Nanobody recognition of an archaeal winged helix-turn-helix regulator

A site built from helices, short strands and loops offers a binder mixed chemistry. On this target, a winged helix-turn-helix transcriptional regulator from Archaea, charged side chains lie close to prolines, isoleucines and exposed backbone. The problem is to cover the nonpolar surface without depriving polar groups of their partners.

Target sequence: MTYRLDRDVELLKRHLVILKTILENEPIGIIRISEITGYPQHKVRYSLRVLEQAGLIEPTPQGAITTGKVEETISEIKNALIKMVETCNDLIKFLEK

Starting binder, a 123-residue nanobody: EVQLVESGGGLVQPGGSLRLSCAASGFDFGYYLMSWVRQAPGKGLEWVAVISHNGKYIDYVDSVKGRFTISRDNAKKSLYLQMNSLRAEDTAVYYCARGSFGFDMDSGYFGVRGQGTLVTVSS

Computed backbone of the complex, before any changes:
Amino acid sequence: MTYRLDRDVELLKRHLVILKTILENEPIGIIRISEITGYPQHKVRYSLRVLEQAGLIEPTPQGAITTGKVEETISEIKNALIKMVETCNDLIKFLEK
Amino acid sequence: EVQLVESGGGLVQPGGSLRLSCAASGFDFGYYLMSWVRQAPGKGLEWVAVISHNGKYIDYVDSVKGRFTISRDNAKKSLYLQMNSLRAEDTAVYYCARGSFGFDMDSGYFGVRGQGTLVTVSS
Repeated sequence: MTYRLDRDVELLKRHLVILKTILENEPIGIIRISEITGYPQHKVRYSLRVLEQAGLIEPTPQGAITTGKVEETISEIKNALIKMVETCNDLIKFLEK
Repeated sequence: EVQLVESGGGLVQPGGSLRLSCAASGFDFGYYLMSWVRQAPGKGLEWVAVISHNGKYIDYVDSVKGRFTISRDNAKKSLYLQMNSLRAEDTAVYYCARGSFGFDMDSGYFGVRGQGTLVTVSS
């Protein structure tokens, strides 16, 4: 039951780590992102495709840059994570009964 | 509906200057990277310049570096290209486009551009 949840959380973590790396170093390419984050280049490439499809980054001749949508999206993700933590805390309490 | 309207083209002598403008509507202009692309007679599209949403990243094709300056005014939803030291090879229809060089050649990316403005550099 929790295996898919753990995998999805790890995928989200990788996407967000890469997004923050781009924010701090843009424009930046796959090789440099891989060096900074420690993720293999093929995982970096996949995450860049996901981030581009979400409208969070755009390609340039010198690498990926973030769009103006990033701050709004980060705020939305942060709020969703806060609600998930609340739900997880409620479930832990429910199972203790 | 997304609209991009270019203006400022015309006939100019070699060594002259022109300033192109692009008025954008129908999308959140300040979120996106914007480009100028051009098409010389009988040629394909050539990317000319790009500017990021906040103006911190700017790049040019080598043939126009030092002569052209891209800028934007997000409050006015406008993109600009200052073209100095114009040459005959700069003759083209210039398009304002959302996005950057390297996007897929499918109509989706290059379909988000205006009607163009003609720049003719001739004696």

All structures and outcomes described here are computed predictions, and none has been checked by experiment. Residues are numbered sequentially along each chain, without an antibody numbering scheme. Each step mutates the running best, initially the starting binder, in its binding loops CDR1, CDR2 or CDR3.

Step 1. Tyr32Arg in CDR1 and Ser52Phe in CDR2 replace residues that only graze target Glu58 and Ile65, respectively. The predicted affinity of this variant trails that of the running best, so neither mutation is kept. No reliable binding geometry emerges. The added charge or the added bulk may fit poorly, but their effects cannot be separated.

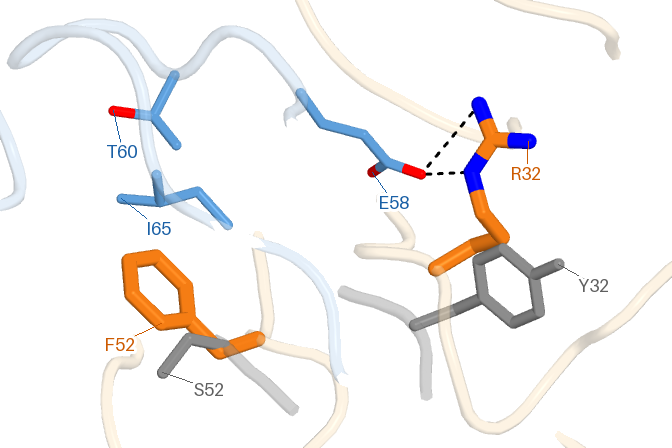
Tyr32Arg and Ser52Phe, with old side chains in gray, new ones in orange, and target Glu58, Thr60 and Ile65 in blue. Each close-up shows one of several predicted models, with close polar atoms joined by dashes; the text goes by what most predictions agree on, which may be fewer bonds.

Step 2. Gly99Phe puts an aromatic ring on a CDR3 residue that has only faint contact with target Glu58. Binding drops in the model, and glycine stays. The variant cannot be placed on the target with confidence. Plausibly the loop, with its present sequence, has trouble accommodating the ring.

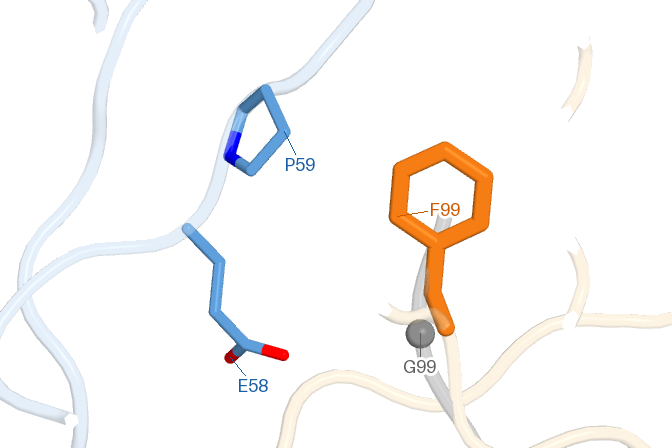
Gly99Phe, with the variant laid onto the earlier design's pose beside target Glu58 and Pro59.

Step 3. Leu33Ala is paired with Ser100Gly. In CDR1, Leu33 hydrogen-bonds through its backbone to target Glu58 and rests against Glu58, Thr60 and Ile65; in CDR3, Ser100 skims target Pro59, Thr60 and Pro61. Against the running best, the pair is predicted to make a poorer binder and is set aside. No dependable complex results, perhaps because alanine offers less packing surface and glycine loosens the loop.

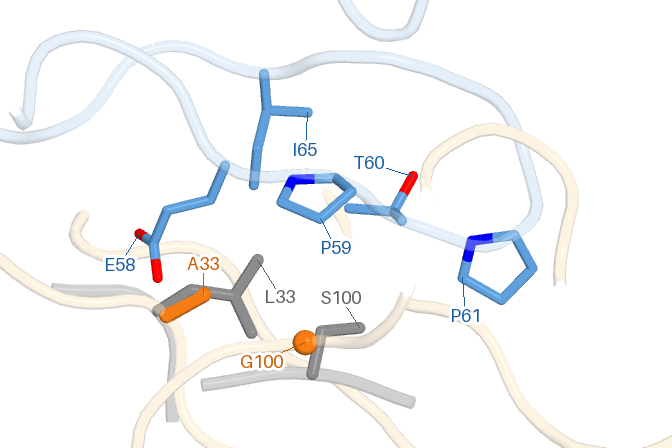
Leu33Ala and Ser100Gly with target Glu58, Pro59, Thr60, Pro61 and Ile65.

Step 4. Tyr32Met and Ser52Gly alter the binder's marginal contacts with target Glu58 and Ile65. The variant is modelled to bind less tightly than the running best, which stands. Its position on the target is uncertain, and such light original contacts do not explain the loss.

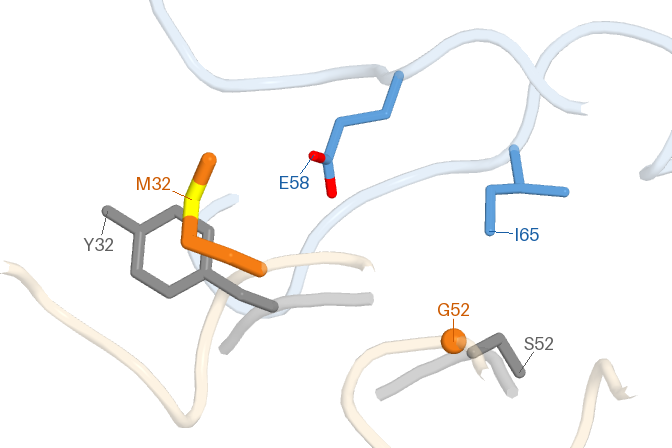
Tyr32Met and Ser52Gly near target Glu58 and Ile65.

Step 5. Tyr31Phe removes a hydroxyl from CDR1. The tyrosine shares a backbone-to-backbone hydrogen bond with target Gly68, lies against Gly68 and Lys69, and hydrogen-bonds to Glu72. Modelling suggests that the binder loses affinity, so tyrosine remains. No clear bound arrangement is found. The bond to target Glu72 may help to hold this version of the binder in place.

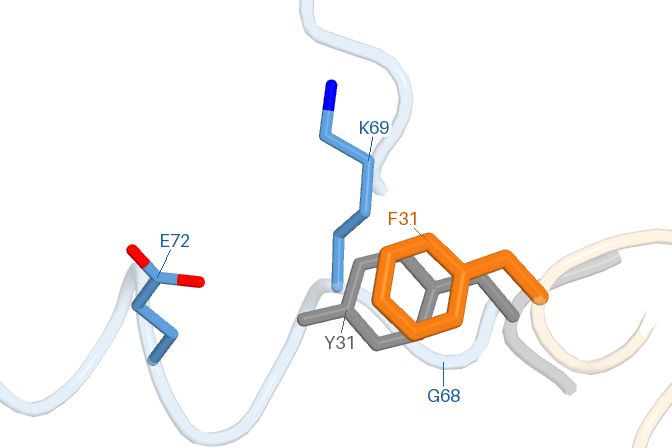
Tyr31Phe beside target Gly68, Lys69 and Glu72.

Step 6. Gly99Phe is combined with Phe103Glu in CDR3, where Gly99 grazes target Glu58 and Phe103 leans on target Pro59. When both are introduced, the predicted complex is tighter, and this variant becomes the running best. The binder shifts: Phe99 covers target Pro59, Thr60 and Pro61, and the Glu103 backbone hydrogen-bonds to target Arg49. Binder Tyr32 gains packing against target Glu58 and Thr67, as does binder Phe101 against target Glu52. In CDR2, His53 loses its hydrogen bond to target Thr66, while Tyr57 loses its bond to target Thr60 and its contact with Gln62. Since Gly99Phe alone fares worse, the change at position 103 probably permits an arrangement in which the new ring fits.

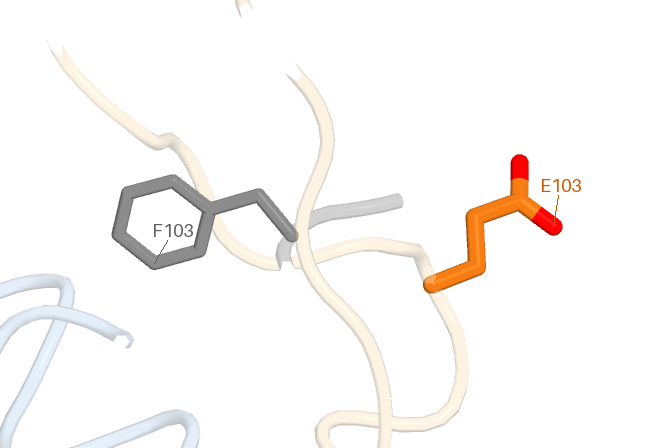
Phe103Glu, with the old binder laid onto the new pose and no target residue close enough to be drawn.

Step 7. Tyr31Leu accompanies Glu103Tyr. Binder Tyr31 bonds to the backbone of target Gly68 and touches Gly68 and Lys69, while the Glu103 backbone bonds to target Arg49. The computed affinity falls far short of the running best's, and the pair is dropped. No trustworthy complex is obtained. Restoring an aromatic residue at 103 may undo the previous shift, though neither mutation is tested alone.

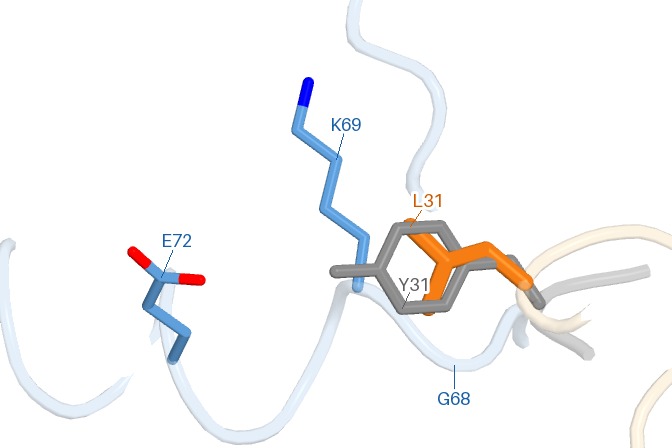
Tyr31Leu with target Gly68, Lys69 and Glu72.

Step 8. Tyr32Lys is tried with Asp104Gln. Binder Tyr32 lies against target Glu58 and Thr67 and hydrogen-bonds to Lys69; the backbone of Asp104, in CDR3, bonds to target Arg45. Predicted binding drops, and neither mutation is retained. Lys32 forms a salt bridge with target Glu58 and Gln104 preserves the backbone bond, but binder Tyr31 loses contact with target Lys69. An ion pair, which must compete with water, may not repay the lost aromatic packing, although removing the charge at 104 could also contribute.

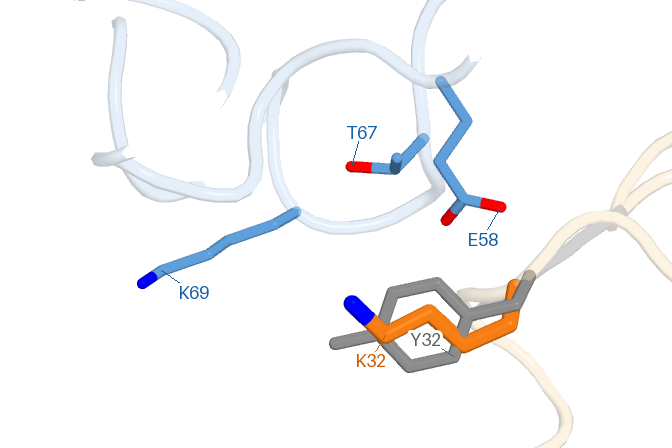
Tyr32Lys among target Glu58, Thr67 and Lys69.

Step 9. Tyr31Leu now comes with Ser100Thr. Binder Tyr31 contacts target Gly68 and Lys69, and Ser100 brushes target Pro59. Against the running best, the pair is predicted to make a better binder, and both are carried forward. Leu31 keeps the backbone bond and packing at target Gly68 but leaves Lys69, while Thr100 remains at the margin. These contacts do not explain the gain. Leucine is evidently tolerated here, which points to Glu103Tyr as the likelier liability in step 7.

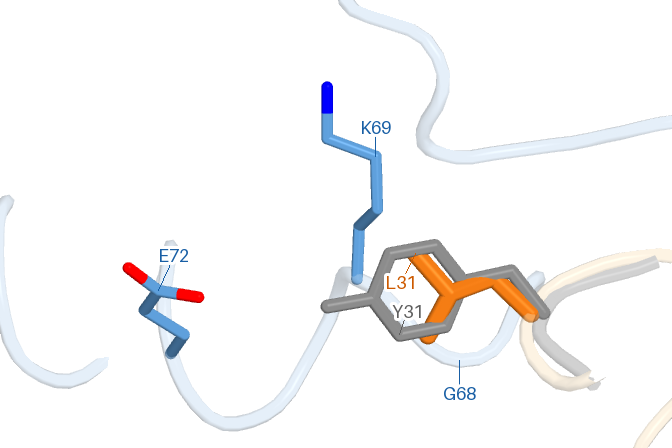
Tyr31Leu alongside target Gly68, Lys69 and Glu72.

Step 10. Phe101Pro and Asp104Phe both alter CDR3. Phe101 nestles among target Glu52, Ile57, Glu58, Pro59 and Ala64, and the Asp104 backbone bonds to target Arg45. The variant is expected to bind far less tightly than the running best and is discarded. It has no well-defined placement. Proline probably sacrifices broad packing and constrains the loop, though the bulk added at 104 may share responsibility.

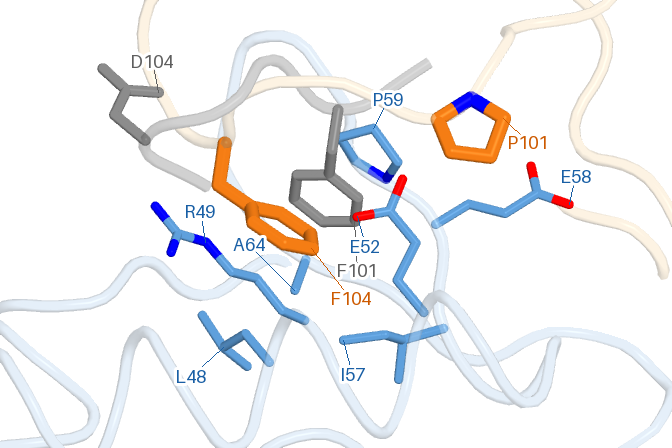
Phe101Pro and Asp104Phe with target Leu48, Arg49, Glu52, Ile57, Glu58, Pro59 and Ala64.

Step 11. Leu33Ile is joined by Asp106Met. Binder Leu33 has its backbone bond to target Glu58 and touches Glu58 and Thr60; Asp106, in CDR3, forms a salt bridge with target Arg45. Modelling suggests a large loss of affinity, leaving the running best unchanged. The bound geometry is unresolved. Methionine cannot form the salt bridge and isoleucine branches closer to the backbone, so either could be costly.

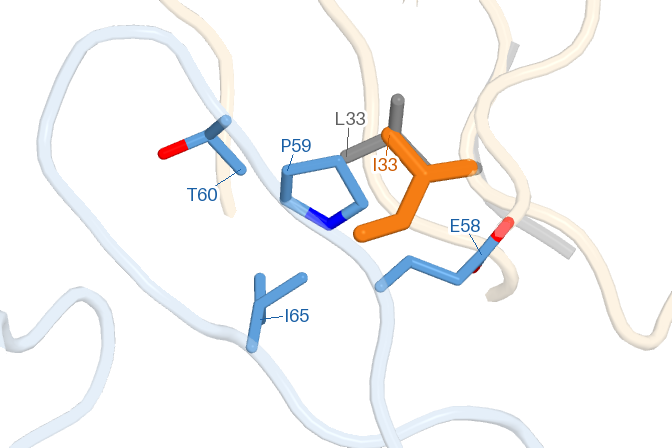
Leu33Ile, with the variant laid onto the earlier design's pose near target Glu58, Pro59, Thr60 and Ile65.

Step 12. Leu33His changes only the binder leucine lying against target Glu58 and Thr60. When it is introduced, the computed complex is far weaker, so leucine stays. No convincing binding mode appears. A flat, polar ring seems a poor substitute for an aliphatic side chain in this space.

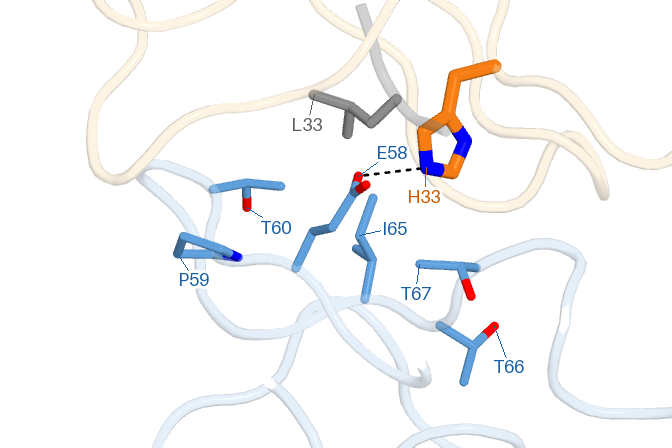
Leu33His with target Glu58, Pro59, Thr60, Ile65, Thr66 and Thr67.

Step 13. Gly108Phe adds a ring at a CDR3 position with no persistent target contact. The predicted affinity exceeds that of the running best, and the mutation is adopted. Phe108 settles against target Pro59, Thr60 and Pro61, while binder Asp106 loses its salt bridge with target Arg45. Aromatic faces pack well against proline rings, and the newly buried surface plausibly outweighs the lost ion pair.

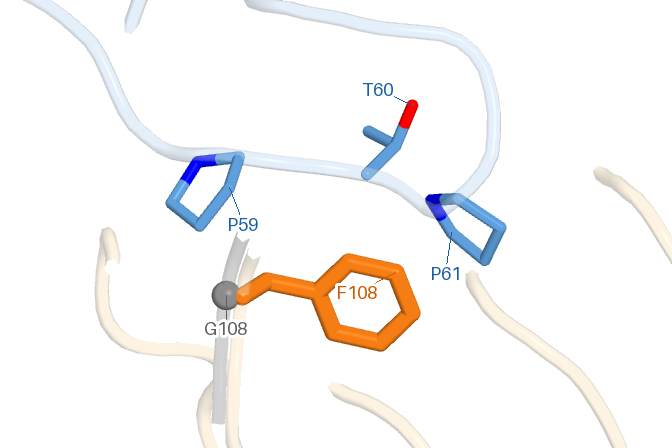
Gly108Phe beside target Pro59, Thr60 and Pro61.

Step 14. Leu33Ile is tested alone. Binder Leu33 now rests on target Ile65 and retains its backbone bond to Glu58. The variant is modelled to bind less tightly than the running best and is not kept. Ile33 preserves both interactions and adds packing against target Glu58, so the contacts do not account for the loss. Branching next to the backbone may introduce local strain.

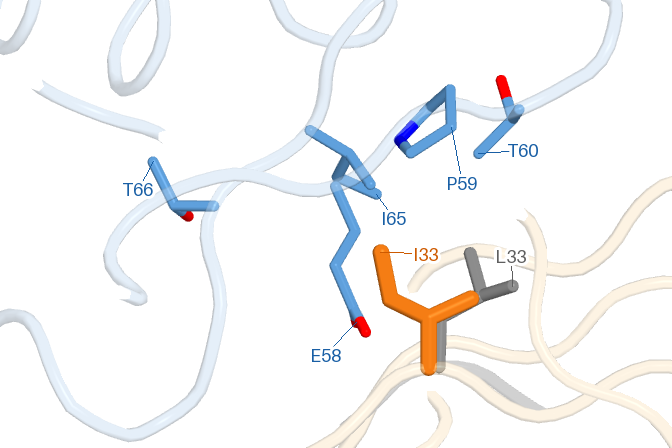
Leu33Ile with target Glu58, Pro59, Thr60, Ile65 and Thr66.

Step 15. Leu33Ala and Phe101Leu shrink two binder side chains, the first touching target Ile65 and the second target Glu52, Ile57, Glu58, Pro59 and Ala64. Modelling suggests that affinity falls steeply, and both are rejected. Ala33 keeps the backbone bond but contacts target Glu58 instead of Ile65; Leu101 reaches only target Glu52 and Pro59. Elsewhere, binder Arg98 loses a salt bridge with target Glu58, and binder Met105 and Asp106 lose packing against target Glu52 and Ile30, respectively. Binder Leu31 gains contact with target Lys69 and Asp106 regains its bridge to target Arg45, apparently too little to offset the losses.

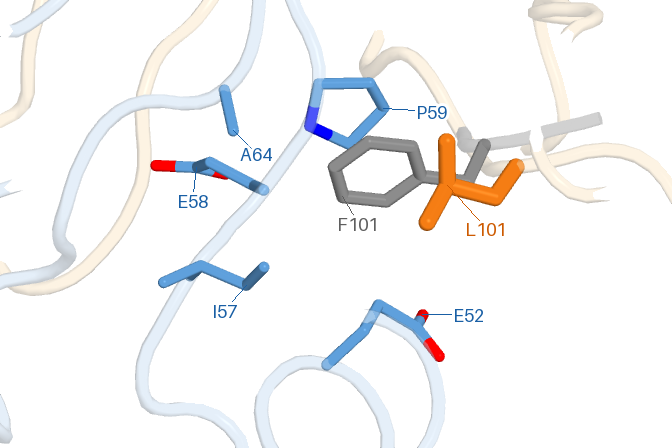
Phe101Leu among target Glu52, Ile57, Glu58, Pro59 and Ala64.

Step 16. Leu31Phe is tried with Met105Gly. Binder Leu31 sits against target Gly68, while Met105, in CDR3, lies along the target's helical residues Arg45, Leu48, Arg49 and Glu52. Binding drops sharply in the model, and the running best stands. Phe31 keeps the interactions with target Gly68 and adds Lys69, but Gly105 scarcely reaches target Ile30, Arg45 and Leu48. The missing methionine packing is the likelier cause, though it is not isolated here.

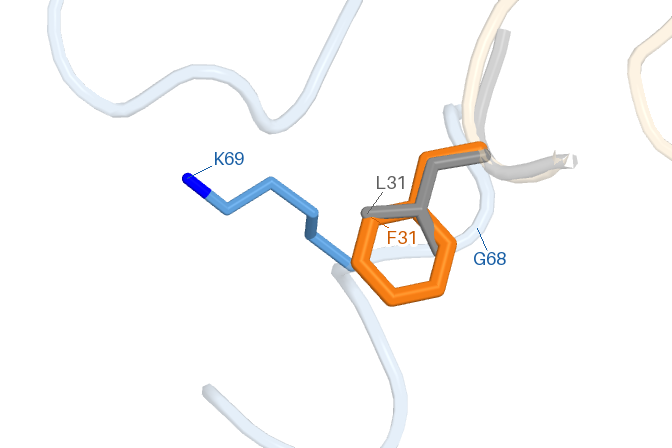
Leu31Phe next to target Gly68 and Lys69.

Step 17. Met105Glu places a charge on the binder residue that contacts target Arg45, Leu48, Arg49 and Glu52. Against the running best, it is predicted to make a poorer binder, so methionine remains. Glu105 touches target Leu48 and Arg49 and forms a salt bridge with the latter, but it also approaches the negative charge of target Glu52. Repulsion and reduced packing probably cost more than the bridge returns.

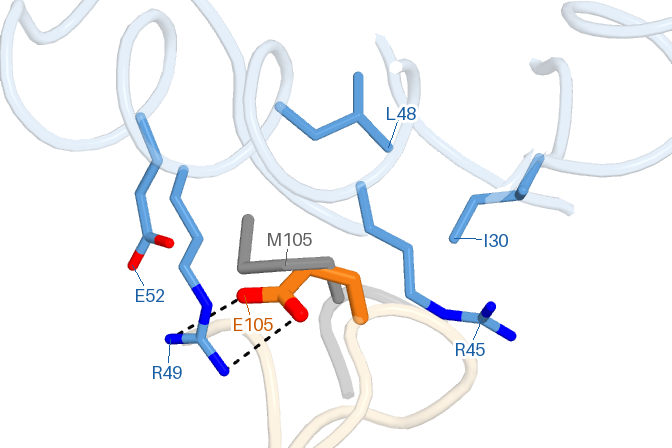
Met105Glu with target Ile30, Arg45, Leu48, Arg49 and Glu52.

Step 18. Tyr32His and Leu33Tyr change neighbours in CDR1. Tyr32 lies against target Glu58 and Thr67, and Leu33 touches target Ile65 while its backbone bonds to Glu58. When both are introduced, the predicted complex is far weaker, and neither is kept. The variant finds no credible position on the target. Tyrosine may overcrowd position 33, and histidine may pack less well at 32.

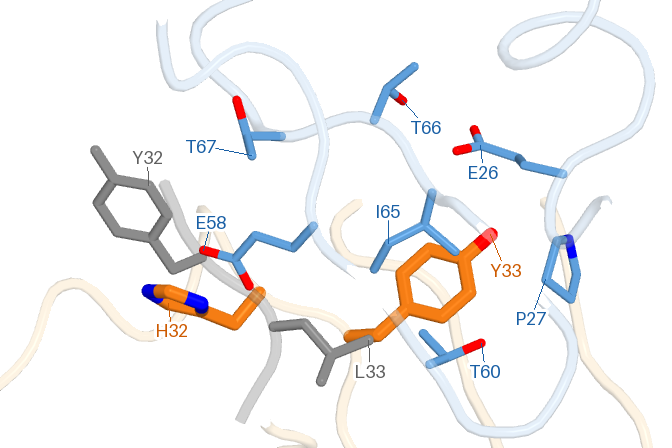
Tyr32His and Leu33Tyr with target Glu26, Pro27, Glu58, Thr60, Ile65, Thr66 and Thr67.

The overall best is the design from step 13, which carries Tyr31Leu, Gly99Phe, Ser100Thr, Phe103Glu and Gly108Phe. It is predicted to bind far better than the starting binder, and its interface is modelled with confidence.

Final sequence: EVQLVESGGGLVQPGGSLRLSCAASGFDFGLYLMSWVRQAPGKGLEWVAVISHNGKYIDYVDSVKGRFTISRDNAKKSLYLQMNSLRAEDTAVYYCARFTFGEDMDSFYFGVRGQGTLVTVSS

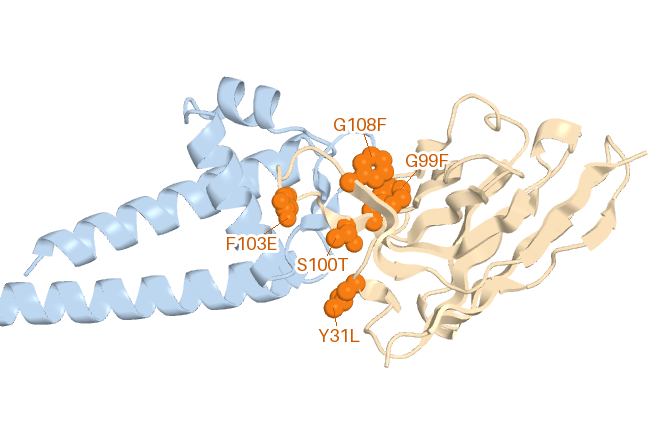
The whole final complex, with the target in pale blue, the binder in pale orange, and side chains that differ from the start as orange spheres.

For this target, the predictions favor aromatic cover over Pro59, Thr60 and Pro61. Binder Phe99 and Phe108 provide it, with framework Trp47 also meeting target Pro61, although Phe99 is favored only alongside Glu103 among the variants tried. The predictions also favor large nonpolar side chains elsewhere in CDR3: Phe101 between target Glu52 and the strands, and Met105 along the helix around target Leu48.

In CDR1, the preferred residues are tyrosine at 32 and leucine at 33, where even isoleucine lowers predicted affinity. Binder positions 31, 33 and 104 make backbone hydrogen bonds to target Gly68, Glu58 and Arg45, respectively, and binder Arg98 pairs with target Glu58. CDR2 completes the modelled interface, with His53 against target Thr67 and Gly68, and Tyr57 against target Pro27, Thr60 and Ile65.

The predictions argue against reshaping binder position 33 or placing a negative charge at 105, beside target Glu52. On the weaker evidence of paired mutations, they also discourage shrinking 101 or 105. Although the site is rich in charge, variants that gain a salt bridge while giving up packing are consistently predicted to bind less well.